Engineer: The target is a thioredoxin domain-containing protein from Campylobacterales: MEIVKIVCSECNTLNSSKGKSKEETVTCKQCHSELDNPFVVEADDENCMLHIKENSIAVLVDFYSTTCGPCMAMYEDYEDAALGFGSTVRFLKINADKHQKAAKEYGVGALPTIIAFKEGEEVGRISRQLSQVELTLWAQDLETL

The starting design is a 63-residue minibinder: MSARIRRLRRYIRRISEAIDKRRRRLAASGDPGDRAYLIERIEWIQSARDGFRDQLRAAERAA

The two are predicted to dock like this:
Amino acid sequence: MEIVKIVCSECNTLNSSKGKSKEETVTCKQCHSELDNPFVVEADDENCMLHIKENSIAVLVDFYSTTCGPCMAMYEDYEDAALGFGSTVRFLKINADKHQKAAKEYGVGALPTIIAFKEGEEVGRISRQLSQVELTLWAQDLETL
Amino acid sequence: MSARIRRLRRYIRRISEAIDKRRRRLAASGDPGDRAYLIERIEWIQSARDGFRDQLRAAERAA
């Protein structure tokens, strides 16, 4: 039996597959939103750390600023890459100017910085603009963990 | 109609809008490198949408 924990991207409620053997949990027990959201989630300091710590699936976090040219150039590539991974990798983005606690917690200095997490542990980081293909290949690697 | 069917339809609609946006940029682009890159991105997005369409079809059959 596999137990999967997923933080709801709409209300931040932690959802568990415990006690559900045949069908995956696909809707949030609290707000009934979709748990397999394939779209990038805009995070703040609180829910960013919650997603990192509590999700069973891998989490990618794009630390960005709206005054960062390479960050803005990557925006659509990040969104496009995420579409294939809704149930297996959570794609977050967080504005490091507005939400400084997460950036400080994880030692983010340069922008963009994209950090990969699995069950609360950093498993990789890249501090440059990435193409959609590079992001897709990285997310595919994360699915194997 | 089940929540899963409604969710899959919503995903497909939003992805289709993203495809349309990239196609408009492709139609306006004259740079061969930009055009080639946009074509590859559109193909990726279409593949993701096809996956959701398959899931939707299966869900409709089970309902």

How does it sit?

Analyst: All structures and binding outcomes here are computed estimates, and none has been measured. Two binder helices meet the target. On the first, Y11, R14 and I15 lie against the target's loop residue F39, while K21, R22 and R25 form salt bridges to its E76. On the second, R41 pairs with target E76, D77 and D80, and W44, I45 and A48 cover the surface around target L83 and G84.

Engineer: What does R14S do in the binder's first helix?

Analyst: It is expected to hurt. Arginine rests against target F39, and serine is probably too short to replace that contact, though the variant has no reliable pose.

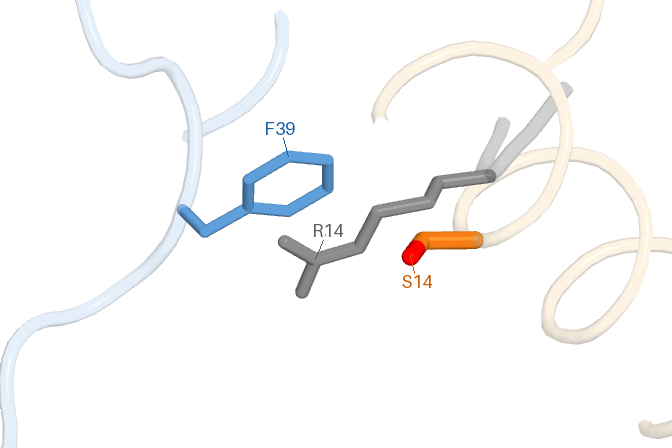
R14S beside target F39, with the old side chain gray, the new one orange and target residues blue. Throughout, dashed lines are the polar contacts of just the one model drawn; the text follows the consensus of the predictions, so the two can differ.

Engineer: And Y11V, a turn away?

Analyst: That variant is predicted to bind more weakly. Tyrosine covers target P38 and F39. Valine's placement is uncertain, but it has less reach and suits a helix poorly.

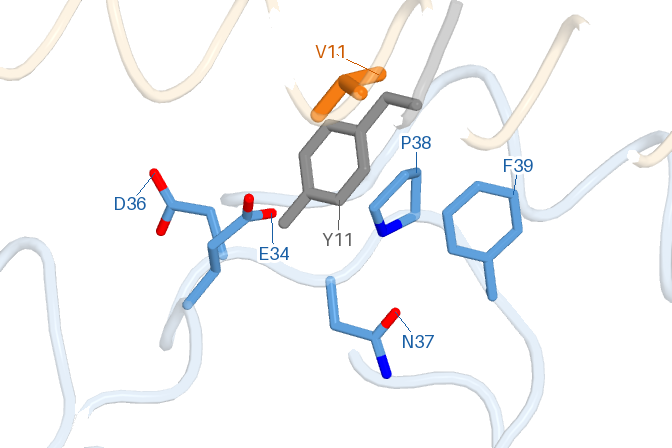
Y11V near target P38 and F39.

Engineer: What about I15L with I45F?

Analyst: The pair is expected to hurt. Binder I15 touches target F39 and L83, and I45 meets D80 and L83 from the other helix. Reshaping both may spoil the fit around L83, but the pose is unresolved and neither change can be blamed alone.

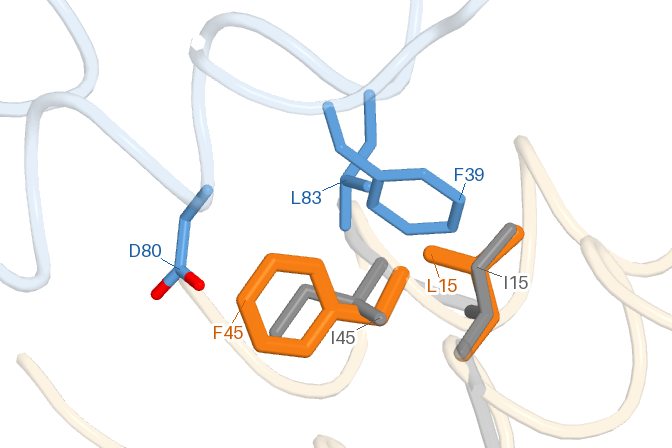
I15L and I45F laid onto the earlier pose, with target F39, D80 and L83.

Engineer: How does R14Y fare?

Analyst: Weaker binding is predicted. A ring could in principle stack on target F39, where arginine lies, but no dependable pose supports that. Arginine's flexibility or charge may matter.

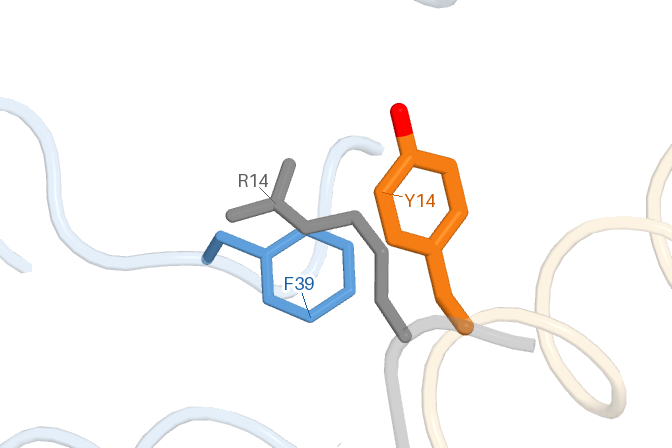
R14Y beside target F39.

Engineer: And I45L alone?

Analyst: It is expected to hurt, so the starting design remains the running best. Leucine's contacts are uncertain, but isoleucine's branching may fit better against target D80 and L83.

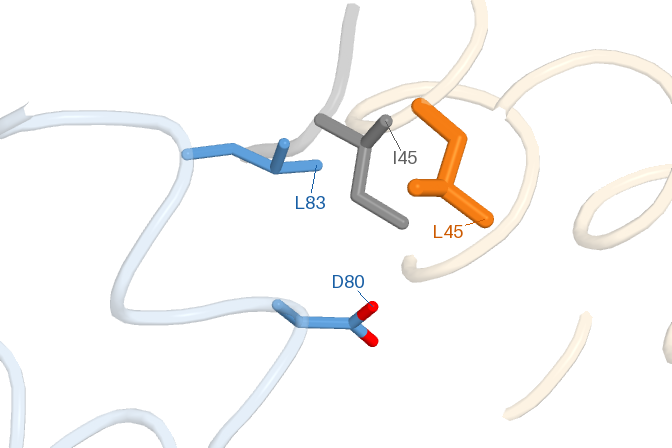
I45L with target D80 and L83.

Engineer: What happens with R10Q and Y11K?

Analyst: Together they are expected to help, and both carry forward. Binder position 10 has no stable contact before or after. K11 keeps tyrosine's contacts with target P38 and F39, adding a salt bridge to E34 and a hydrogen bond to the D36 backbone. Lysine's greasy stem and charged tip plausibly suit this partly hydrophobic, partly acidic loop, although this trial doesn't separate the changes.

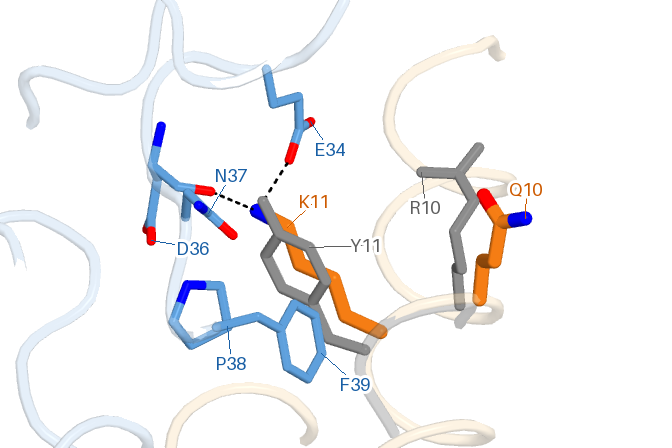
R10Q and Y11K with target E34, D36, P38 and F39.

Engineer: What about A48L in the second helix?

Analyst: It is predicted to bind much more weakly than the running best. Alanine sits against target L83, perhaps with no room for more bulk. The variant cannot be placed reliably, so crowding is an inference.

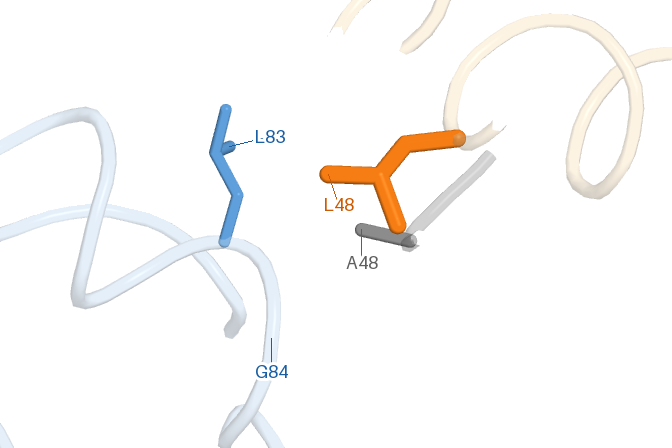
A48L near target L83 and G84.

Engineer: And R41Y with Q55H?

Analyst: They are expected to hurt badly. Binder R41 forms salt bridges with target E76, D77 and D80, whereas Q55 only grazes target D36. Losing the charge is the likelier cause, but the changes come together and give no trustworthy pose.

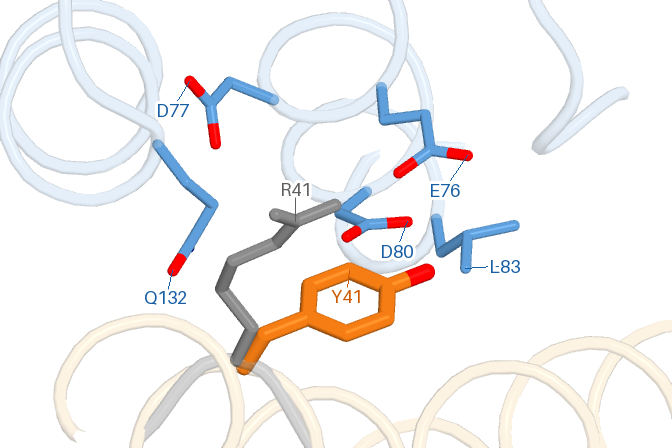
R41Y laid onto the earlier pose, with target E76, D77 and D80.

Engineer: What does R14L do?

Analyst: Much weaker binding is predicted, with no settled pose. Small, aromatic and aliphatic replacements all fall short of arginine beside target F39, suggesting that its length, or its charge near an acidic surface, matters.

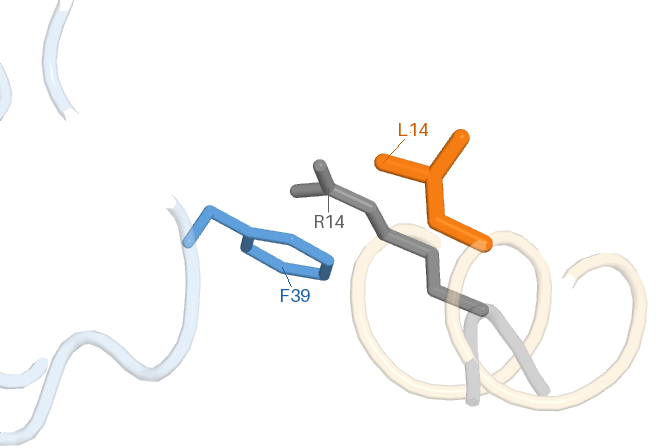
R14L beside target F39.

Engineer: How about R41D with F52M?

Analyst: This pair is expected to hurt greatly. Aspartate would face the acidic target residues that R41 pairs with, and methionine removes the ring lying on target P38. Repulsion seems likely, but the new arrangement and each change's share are unknown.

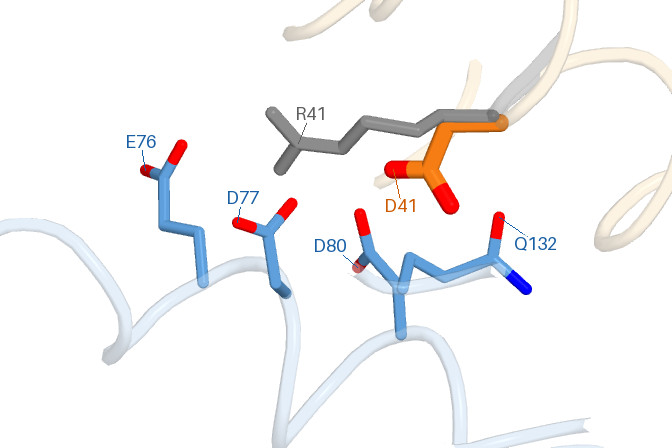
R41D laid onto the earlier pose, with target E76, D77 and D80.

Engineer: And E40Q in the second helix?

Analyst: It is predicted to bind more tightly and becomes the running best. Both side chains touch target V133, so the contacts don't explain the gain. Removing a negative charge may ease repulsion from the acidic target face.

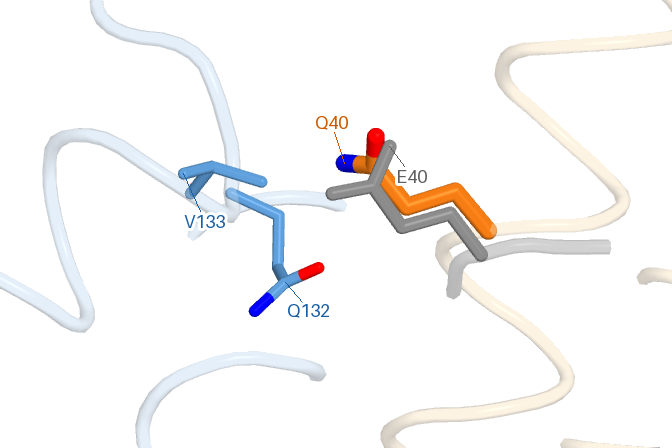
E40Q near target Q132 and V133.

Engineer: What do Y37H and W44Q do?

Analyst: They are expected to hurt severely. Binder Y37 hydrogen-bonds to target D77 and the Q132 backbone. Binder W44 bonds to the target's D80 backbone and spreads over A81, G84, F85, Q132 and T136. Smaller replacements probably surrender much of this, though no clear pose emerges and their effects can't be separated.

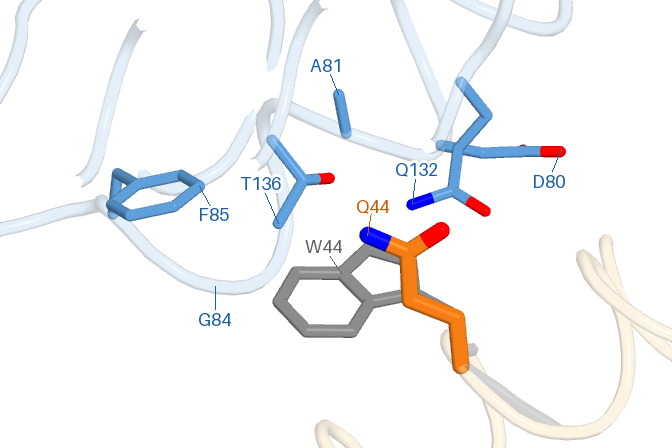
W44Q laid onto the earlier pose, with target D80, G84, F85 and T136.

Engineer: What about F52Y?

Analyst: It is predicted to bind much more tightly and is kept. The ring still meets target P38, and now also touches and hydrogen-bonds to D36. Binder K11 gains a salt bridge to D36 too, so the added hydroxyl may help organize both helices around this loop.

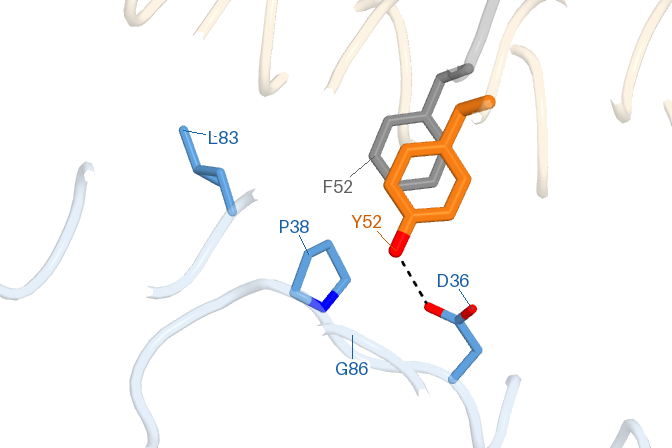
F52Y with target D36 and P38.

Engineer: And K11Y, restoring the original residue?

Analyst: It is expected to hurt considerably. Tyrosine covers target P38 and F39 and hydrogen-bonds to D36, but the salt bridges to E34 and D36 vanish. Binder Y52 also loses its hold on D36, and W44 its bond to the target's A81 backbone. With Q10 unchanged, this shows that lysine itself matters in this design.

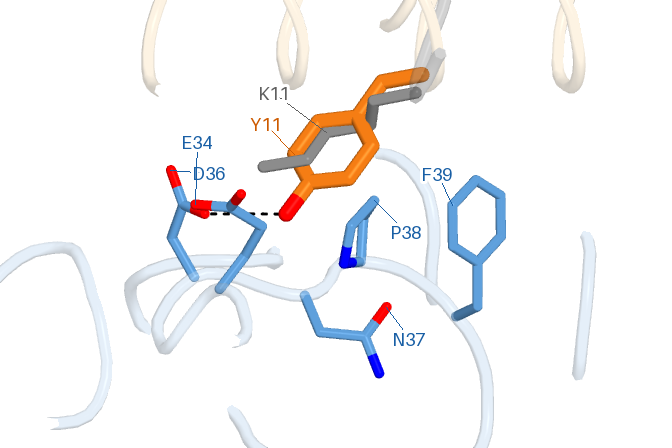
K11Y with target E34, D36, P38 and F39.

Engineer: How does R22W fare in the first helix?

Analyst: It is predicted to bind more weakly. Arginine's salt bridges to target E76 and D80 give way to contact with D80 and Q132, including a hydrogen bond to Q132. The binder shifts, gaining contacts near target H32 but losing its K11 bridge to D36 and its I15 contact with F39. The gains apparently don't cover the losses.

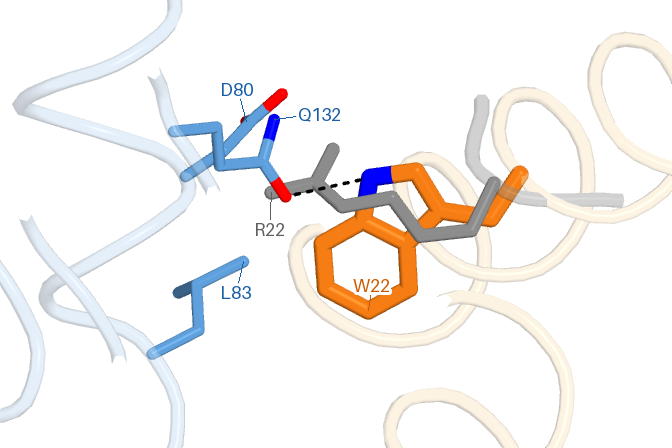
R22W with target D80, L83 and Q132, the old binder laid onto the new pose.

Engineer: And R7Y?

Analyst: It is expected to make little difference, and the running best keeps R7. Tyrosine trades a salt bridge with target E34 for contact along H32, S33 and E34, perhaps an even exchange.

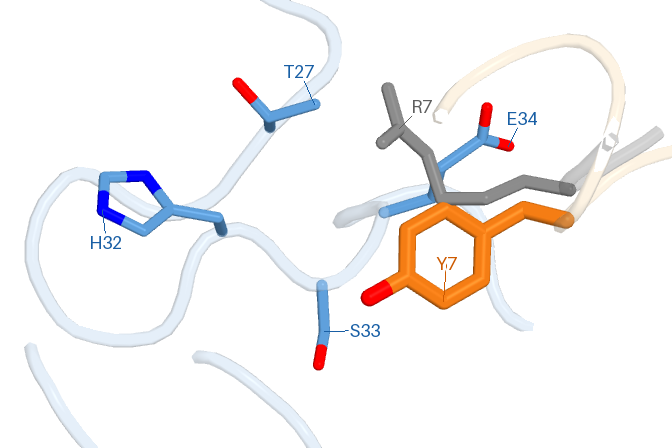
R7Y near target H32, S33 and E34.

Engineer: Which design is best overall?

Analyst: The one carrying R10Q, Y11K, E40Q and F52Y, predicted to bind much more tightly than the start: MSARIRRLRQKIRRISEAIDKRRRRLAASGDPGDRAYLIQRIEWIQSARDGYRDQLRAAERAA

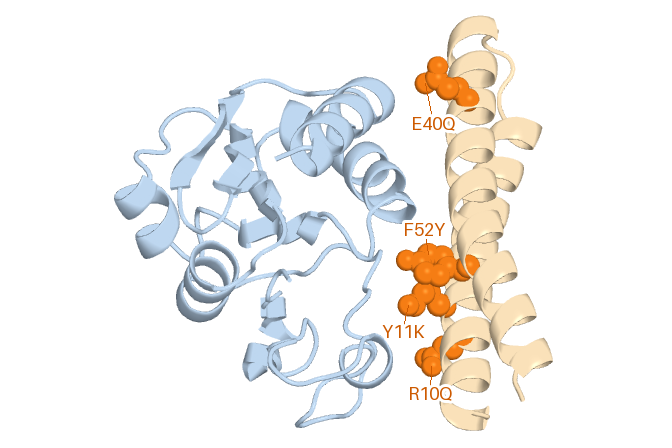
The final complex, with the target pale blue, the binder pale orange and changed side chains as orange spheres.

Engineer: What does this target want from a binder?

Analyst: The predictions favor positive charge facing two acidic patches: binder K21, R22, R25 and R41 at the target helix bearing E76, D77 and D80, and K11 at its loop residues E34 and D36. At that loop, they favor side chains that combine packing with polar bonds, as binder K11 and Y52 do, along with arginine at 14 beside target F39.

They also favor binder I15, I45 and a small A48 around target L83, hydrogen-bonding aromatics at 37 and 44, and neutral glutamine over glutamate at 40. The evidence for 15, 37, 41 and 44 comes from paired changes, and that for 21 and 25 from contacts alone. They argue against removing the positive charges at 11, 14, 22 or 41, adding bulk at 48, or treating leucine as interchangeable with isoleucine at 45.